# Shaping an antibody against a bacterial STAS/SEC14 domain protein

The surface this antibody covers is a patch of helices and adjoining loops on a bacterial STAS/SEC14 domain-containing protein. It mixes exposed hydrophobic side chains with acidic and basic ones.

Target sequence: MGKHNYIIPNNIIEKMSPRITIKKDFILIEPKEGTDFREIQRGVARLFFVEGIPEQNRIWVFREGPENLAFDDLNKLKDIIKENYPAGAKINKTAIVVKSGLQTSLAESFTKIAVDLPQKFKVFSNLADAEVWVKQP

Starting antibody Fv: VH: QVQLQESGPGLVAPSQSLSITCTVSGFSLTSYNVNWVRQPPGKGLEWLGMILRDGGTAYNSALKSRLSISKDNSKSQVFLKMNSLHTDDTARYYCARQLGNKFDYWGQGTTLTVSS VL: DIVLTQSPASLSASVGETVTITCRASGNLYYNLAWYQQKQGKSPQLLVYSISFLVDGVPSRFSGSGSGTQYSLKINSLQPEDFGSYYCQHRRGDHATFGGGTKLEIK

Predicted starting complex, target first:
């Protein structure tokens, strides 16, 4: 695989945001180790302005964290997606790759909250399975 | 190269109808939404409405009863119609391409004067 | 519908000064706040999106911020090319609204 086409941050706010890499078949979003709710919010909000968005499928890869994420924060994330999703855009698939039981519980809770969003969500324990799923029609 | 260009009648009498055409090039109207924005002389921007790539429309609620947006994908043209014109409708009218949540390309605008 | 109230309506400042333009919202914007710059006689251009992200090529002397119902655009070390009008914008689904604008004049 040659070079990745990821967005290089050029100011302080972009450095406080997840790394976004535009791949051929999906967009890869990688919060930092020890991520928090604000970083995740910035990532979600930014994706509606990145070229090729909102219809491209996505994979979020979490390493450590988020810490101190409340269930109300999950509703806030859902509302951000709902209110930012452009009219006329097609449904995308969003995979959430997590490592820990706590992350899994939070991600599964989000997928249940998010049933009315114009996105399909699925939780995975590894990137390879997520990649297979987002590449399917 | 992406371009949008507005053309319209320039001068219209009150109570008549306005029709402005936005001609686009460098992209397909089946792939992008197009928005209409106006700006009265010396005043701010006012969003009028949009047409979706699939043909659906949405309008500024204050103007909805007087606005109609349509398009011809094969001619690469978007049309704004406004009925029952007032002198307050005097403005520069822009069309803009939408990518995600941003208006990334704008036409240069065309001026409409509503005067008796 | 969301109402955006900008202040000040107009502002004069010297090259090298720092200015702040505000946008007050009537409700939750869900991060969907943008700033547009319009130079005299030109079409508007996007400057900031999602409250605080700069469009590629926009100088880092521009910064957006805000939370709740109050948002700001700050221009550090004002340059001659920065004069013009600035508009905040909110989009929600299939609707958009602009603030009333702020005209920035450079002395």
């Amino acid at each position: 695989m040659g070079k990745h086409n990821y967005i290089i941050p050029n100011n302080i706010i972009e450095k406080m945001s997840p790394r976004i890499t535009i791949k051929k078949d999906f967009i890869l979003i990688e919060p930092k180790e020890g991520t928090d709710f604000r970083e995740i919010q910035r990532g979600v909000a930014r994706l509606f302005f990145v070229e090729g968005i909102p219809e491209q499928n996505r994979i979020w890869v979490f390493r450590e964290g988020p810490e101190n994420l409340a269930f109300d924060d999950l509703n806030k994330l859902k509302d951000i997606i709902k209110e930012n999703y452009p009219a006329g855009a097609k449904i995308n698939k969003t995979a959430i790759v997590v490592k820990s039981g706590l992350q899994t519980s939070l991600a599964e809770s989000f997928t249940k909250i998010a049933v009315d969003l114009p996105q399909k969500f699925k939780v995975f324990s590894n990137l390879a399975d997520a990649e297979v799923w987002v590449k399917q029609p | 190269q992406v371009q949008l260009q507005e053309s319209g009648p320039g001068l219209v009498a009150p109570s008549q109808s306005l029709s402005i055409t936005c001609t686009v090039s460098g992209f397909s109207l089946t792939s992008y939404n197009v928005n209409w924005v106006r700006q009265p002389p010396g005043k701010g921007l006012e969003w009028l409405g949009m047409i979706l790539r699939d043909g659906g429309t949405a309008y500024n609620s204050a103007l909805k009863s007087r606005l109609s947006i349509s398009k011809d994908n094969s001619k690469s043209q978007v049309f704004l119609k406004m009925n029952s014109l007032h002198t307050d409708d005097t403005a520069r009218y822009y069309c803009a391409r939408q990518l995600g949540n941003k208006f990334d390309y704008w036409g240069q605008g065309t001026t409409l004067t509503v005067s008796s | 519908d969301i109402v955006l109230t900008q202040s000040p309506a107009s502002l004069s400042a010297s090259v090298g000064e720092t200015v702040t333009i505000t946008c007050r919202a009537s409700g939750n914007l869900y991060y969907n706040l943008a700033w547009y710059q319009q130079k005299q006689g030109k079409s508007p251009q996007l400057l900031v999106y999602s409250i605080s992200f700069l469009v590629d090529g926009v100088p880092s002397r521009f910064s957006g911020s805000g939370s709740g119902t109050q948002y700001s655009l700050k221009i550090n070390s004002l340059q001659p090319e920065d004069f013009g009008s600035y508009y905040c914008q909110h989009r929600r689904g299939d609707h958009a609204t602009f603030g009333g604008g702020t005209k920035l004049e450079i002395k």

Every structure and binding outcome here is a computer prediction, and none comes from an experiment. Antibody residues are marked HC (heavy chain) or LC (light chain), and unmarked residues belong to the target. Numbering runs sequentially along each chain. Each mutant is built on, and compared with, the best design so far, called the baseline.

1. HC D104S ranks better than the starting design and becomes the baseline. The aspartate, in the third HC loop, has no stable contact, and the serine only grazes target Glu51. The antibody shifts, and HC Arg97 gains a salt bridge to Glu51. Removing a negative charge near that glutamate may ease repulsion.

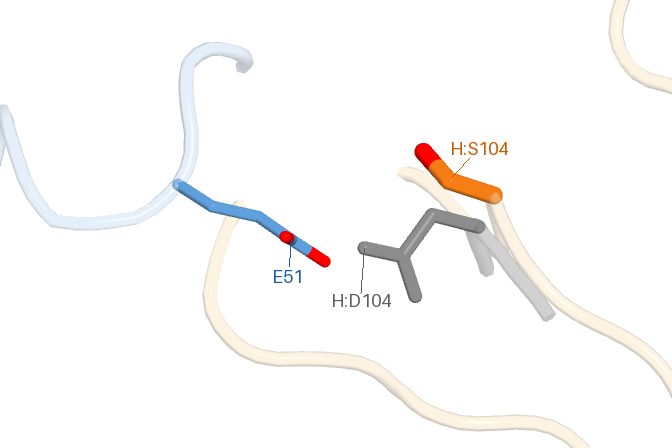
HC D104S beside target Glu51, with the old side chain in gray, the new one in orange and target residues in blue. These views use one predicted model apiece and draw its polar contacts as dashes; the text counts only contacts that most of the models share.

2. Together, HC L52V and HC R97L rank better, and both are kept. The valine rests on Ala87 as the leucine did, while HC Leu97 gives up the Glu51 salt bridge and just brushes Ile7. In the shifted pose, HC Val2, HC Ser28 and HC Ser31 meet the target's Ile7, Asn5 and Tyr6, which may make up for the lost charge pair.

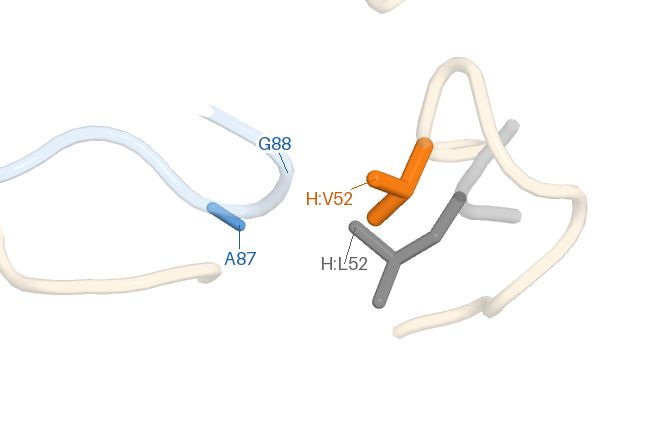
HC L52V with target Ala87 and Gly88.

3. Combining HC L97R with HC L99T ranks worse, so neither stays. The arginine recovers its salt bridge, and the threonine keeps the old leucine's contact with Glu51 but lets go of Ile7. The recently gained packing along Asn5 to Ile7 disappears too, suggesting that the bridge does not repay these losses.

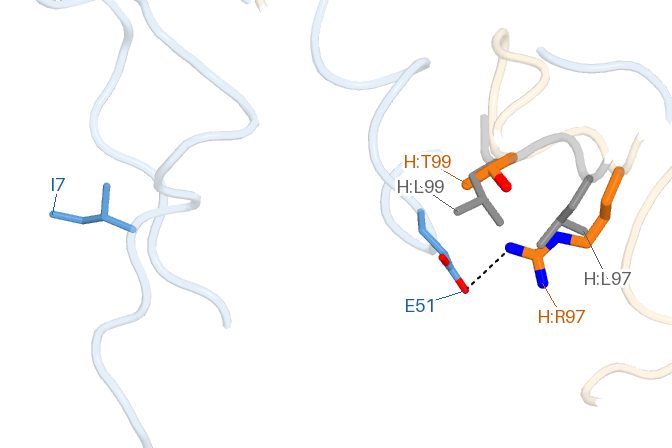
HC L99T and HC L97R near target Ile7 and Glu51.

4. The mutant carrying HC L99V, LC S50H and LC F53A ranks far worse and is dropped. In the baseline, HC Leu99 touches Ile7 and Glu51, LC Ser50 meets Phe49, and LC Phe53 lies against Met16 and Arg46. No reliable pose emerges, so lost hydrophobic contact and crowding by histidine are only possible explanations.

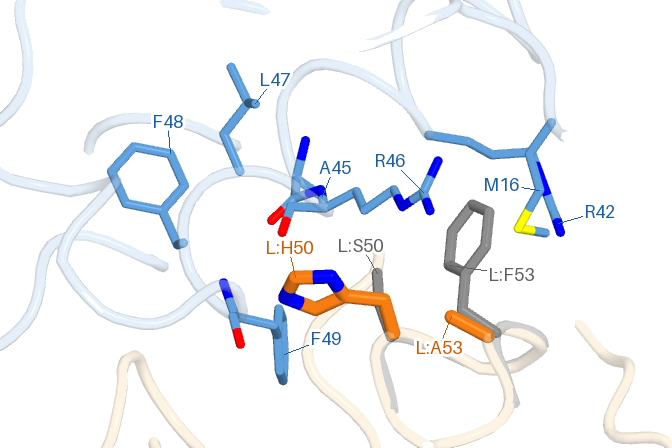
LC S50H and LC F53A overlaid on the baseline pose, near target Met16, Arg46 and Phe49.

5. With LC Y30W, the ranking is essentially unchanged, and the tyrosine stays. Either ring in this first LC loop covers Asp79, Ile80 and Glu83, while the backbone hydrogen bonds to Asn84. The larger ring finds no new partner, and elsewhere HC Leu99 loses touch with Glu51.

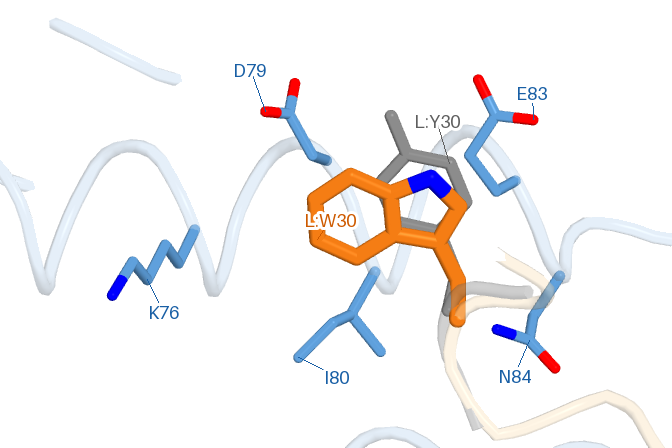
LC Y30W beside target Asp79, Ile80, Glu83 and Asn84.

6. LC Y30N plus LC N32W ranks far worse, leaving the baseline in place. The pair removes the ring covering Ile80 and an asparagine that touches Phe49 and hydrogen bonds to Asn84. The mutant cannot be placed with confidence, but tryptophan may be too bulky for that small polar role.

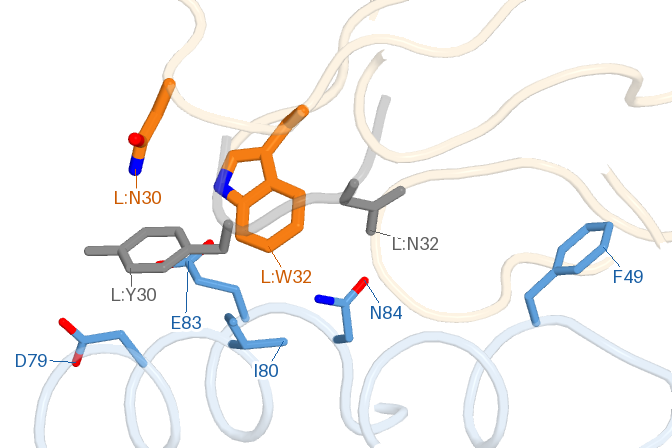
LC N32W and LC Y30N with target Phe49, Ile80, Glu83 and Asn84.

7. The replacements HC Y32F, HC R53F and HC N101W together rank far worse and are discarded. In the baseline, HC Tyr32 hydrogen bonds to the Ile7 backbone, HC Arg53 pairs with Glu55, and HC Asn101 hydrogen bonds to Phe48 and Asn84. Losing polar groups across all three HC loops could be costly, though there is no trustworthy pose to confirm it.

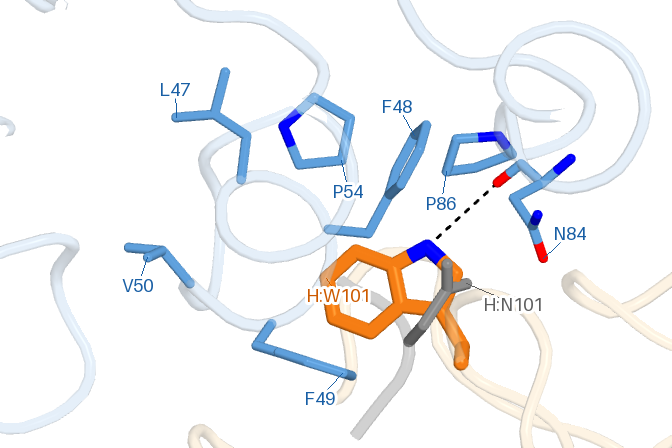
HC N101W among target Phe48, Phe49, Asn84 and Pro86.

8. Pairing LC Y30I with LC F53Q ranks far worse, and the baseline stands. The original rings cover separate patches, one around Ile80 and the other at Met16 and Arg46. A branched isoleucine and a polar glutamine may be poor substitutes for these flat faces, but their placement is uncertain.

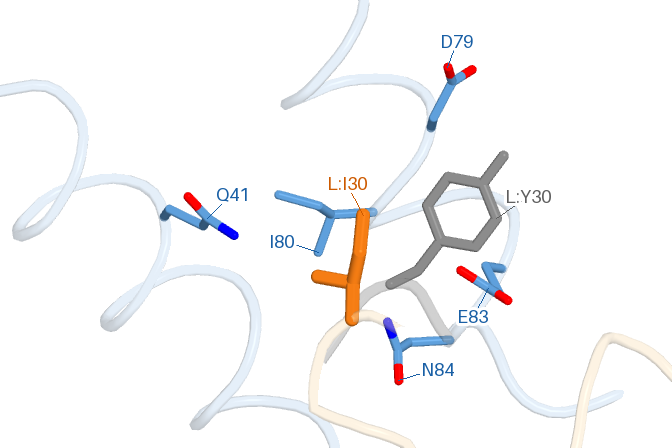
LC Y30I near target Asp79, Ile80, Glu83 and Asn84.

9. On its own, LC S50Q ranks worse and is not kept. The serine touches only Phe49, whereas glutamine also reaches Ala45 and Arg46 and hydrogen bonds to the Arg42 backbone. However, LC Ser52 loses its hydrogen bond to Arg42, and HC Tyr32 loses its packing against Ile7. The longer side chain seems to gain contacts at other residues' expense.

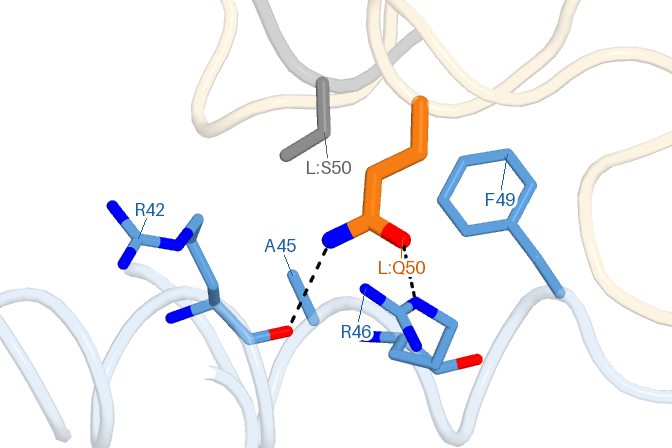
LC S50Q with target Arg42, Ala45, Arg46 and Phe49.

10. A mutant with HC F27V and HC R53T ranks far worse and is set aside, its pose unresolved. HC Phe27 normally leans on Ile7, while HC Arg53 contacts Tyr6 and Gly88 and forms a salt bridge with Glu55. Threonine removes a positive charge close to Lys90, but that relief probably counts for less than the lost bridge and ring.

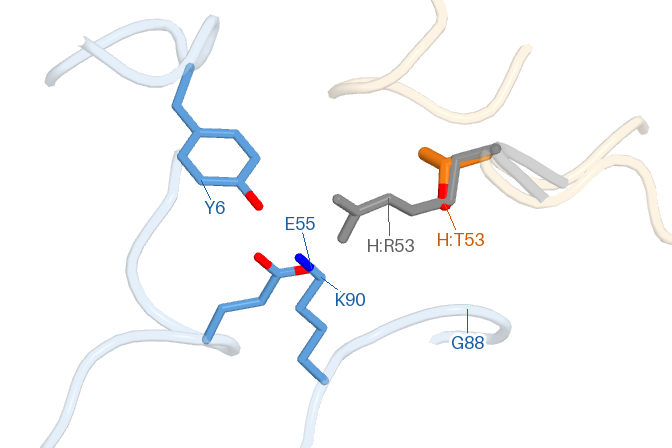
HC R53T overlaid on the baseline pose, with target Tyr6, Glu55, Gly88 and Lys90.

11. HC M50F, LC Y31R and LC F53N rank far worse as a set, and none is retained. The methionine only skims Ala87, but LC Tyr31 lies across Gln41, Arg42, Ala45 and Ile80, and LC Phe53 covers Met16 and Arg46. Without a dependable pose, the plausible costs are the lost LC rings and a new positive charge beside Arg42.

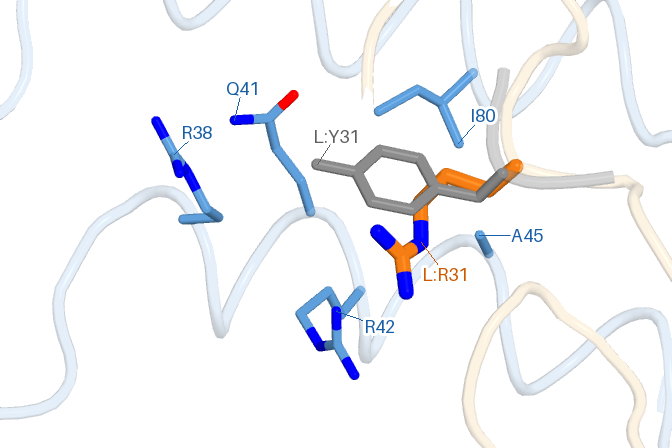
LC Y31R overlaid on the baseline pose, near target Arg38, Gln41, Arg42, Ala45 and Ile80.

12. The combination of HC L99T, HC K102F and LC S52E ranks better and is the new baseline. HC Thr99 touches Phe49, where the leucine met Ile7 and Glu51. HC Phe102 keeps the lysine's packing against Phe49 but gives up its hydrogen bond there and its Glu51 salt bridge. LC Glu52 turns a hydrogen bond with Arg42 into salt bridges with Arg38 and Arg42. The pose also shifts, trading HC contacts at Asn5 and Tyr6 for others at Gly52 and Ile53. Matched charges and a less polar setting for Phe49 may both help, though no replacement can take sole credit.

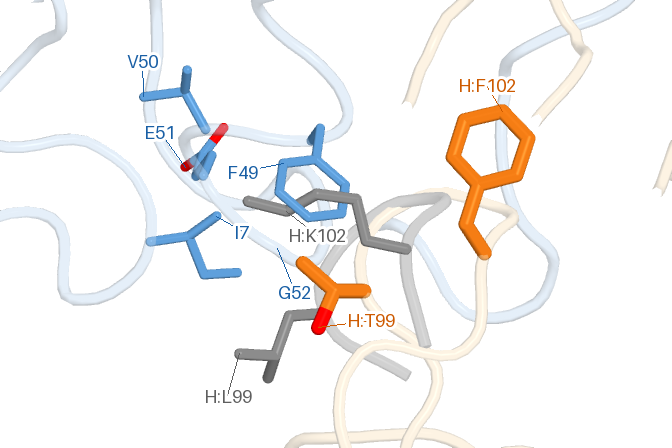
HC L99T and HC K102F with target Ile7, Phe49, Glu51 and Gly52.

13. Adding HC R53K and HC T99L ranks worse, so the baseline holds. Lysine preserves the Glu55 salt bridge but touches Gly88 instead of Ile53, while leucine reaches Ile7 and Pro9 as well as Phe49. The cost may lie elsewhere: HC Gly100 loses its backbone hydrogen bond to Gly52, and HC Phe102 comes away from Phe49.

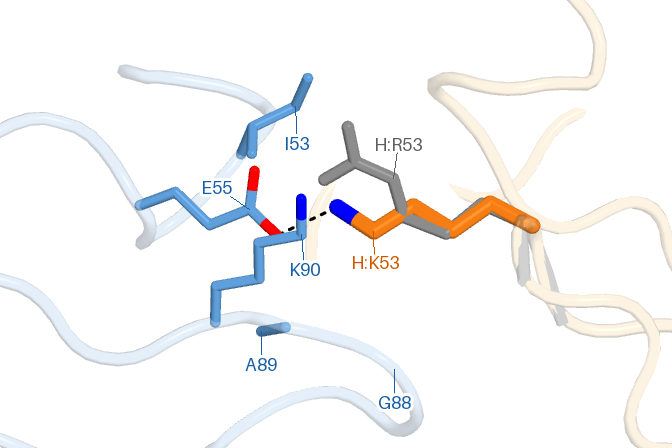
HC R53K near target Ile53, Glu55, Gly88 and Lys90.

14. With HC N33H, LC Y49N and LC F53I, the design ranks far worse and is dropped. HC Asn33 normally hydrogen bonds to the Ala87 backbone. The framework residue LC Tyr49 contacts Arg46 and Phe49, and LC Phe53 covers Met16, Arg42 and Arg46. No convincing pose results, perhaps because both rings against Arg46 vanish at once.

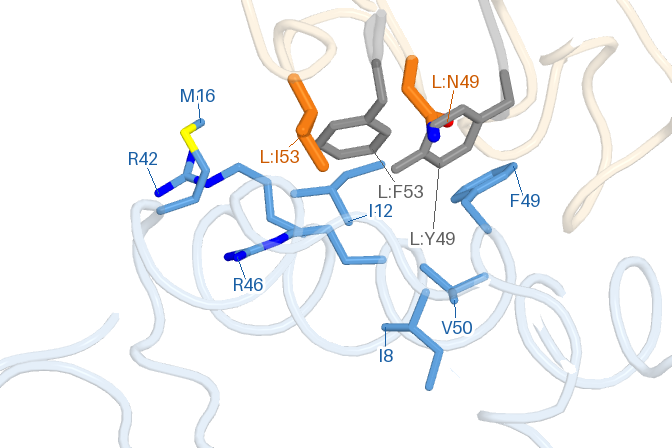
LC F53I and LC Y49N with target Met16, Arg42, Arg46 and Phe49.

15. HC S104I with LC S50I ranks far worse, and both serines stay. Each serine makes only glancing contact, whereas HC Ile104 presses on Pro9 and Phe49, and LC Ile50 on Ala45 and Asn84. The antibody shifts, and HC Tyr32 and HC Arg53 lose their hold on Ile53. The added bulk may push it out of a better fit.

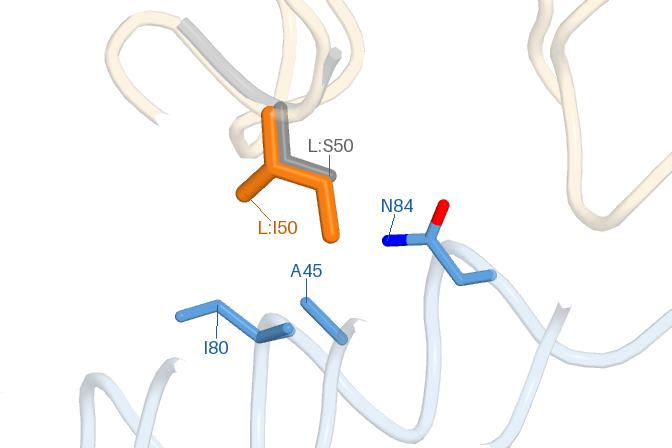
LC S50I near target Ala45, Ile80 and Asn84, with the baseline antibody overlaid on the mutant's pose.

16. The single replacement LC N32Y ranks far worse and is rejected. The asparagine now hydrogen bonds to the Glu83 backbone and sits against Asn84. As with the earlier mutant carrying tryptophan here, no reliable pose is found, which suggests there is little room for a large ring.

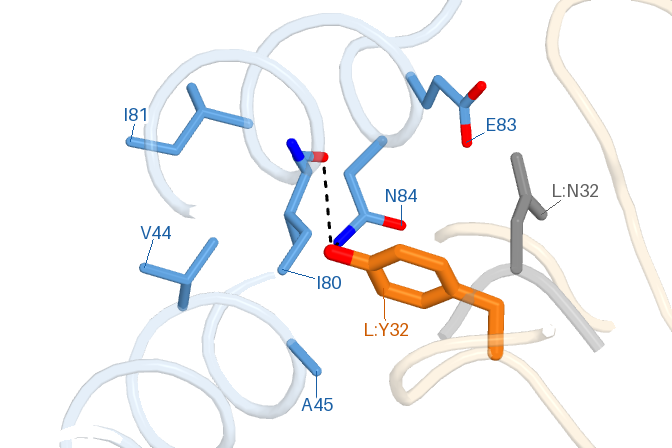
LC N32Y among target Ala45, Ile80, Glu83 and Asn84.

17. Made together, HC N33G, HC S104Q and LC R92H rank far worse and are not adopted. Glycine loses the hydrogen bond to Ala87, glutamine grazes Tyr6 instead of Ile7 and Phe49, and histidine reduces the Glu83 salt bridge to a hydrogen bond. HC Gly100 also loses its bond to Gly52, so several weakened polar links probably add up.

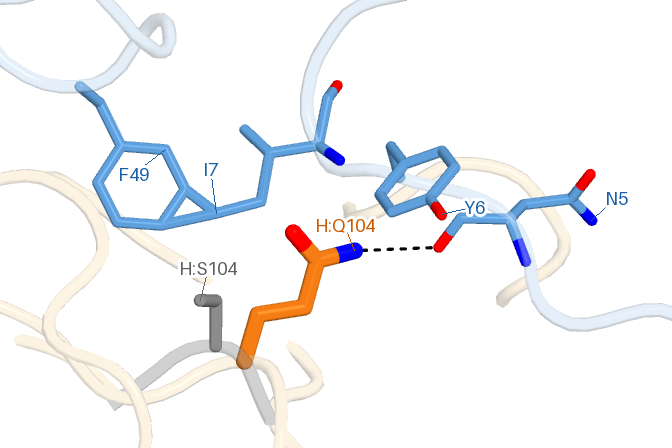
HC S104Q with target Asn5, Tyr6, Ile7 and Phe49.

The best design is mutant 12, which ranks far better than the start and has a confidently predicted interface. It carries HC L52V, HC R97L, HC L99T, HC K102F, HC D104S and LC S52E.

Final sequence: VH: QVQLQESGPGLVAPSQSLSITCTVSGFSLTSYNVNWVRQPPGKGLEWLGMIVRDGGTAYNSALKSRLSISKDNSKSQVFLKMNSLHTDDTARYYCALQTGNFFSYWGQGTTLTVSS VL: DIVLTQSPASLSASVGETVTITCRASGNLYYNLAWYQQKQGKSPQLLVYSIEFLVDGVPSRFSGSGSGTQYSLKINSLQPEDFGSYYCQHRRGDHATFGGGTKLEIK

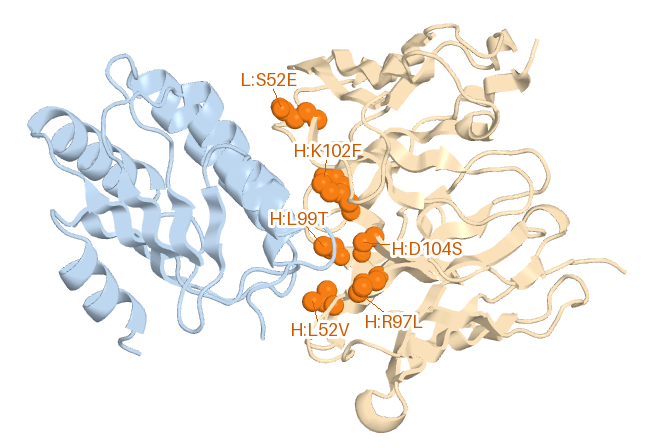
The final complex, with the target in pale blue, the antibody in pale orange and side chains that differ from the start as orange spheres.

On this target, the predictions favor uncharged packing around Phe49, supplied by HC Thr99, HC Phe102, LC Leu46 and LC Tyr49. Around that center they favor complementary charges: LC Glu52 for Arg38 and Arg42, HC Arg53 for Glu55, and LC Arg92 for Glu83. A salt bridge to Glu51 appears dispensable.

The models also favor aromatic rings against the helices, at LC Tyr30 (where tryptophan does about as well), LC Tyr31 and LC Phe53, although those rings are only ever removed alongside other replacements. Compact residues at HC Asn33, HC Gly100, HC Asn101 and LC Asn32 supply hydrogen bonds to the target's backbone. For predicted binding, avoid a large ring in place of LC Asn32, a longer side chain at LC Ser50, and aspartate or, less certainly, extra bulk at HC Ser104.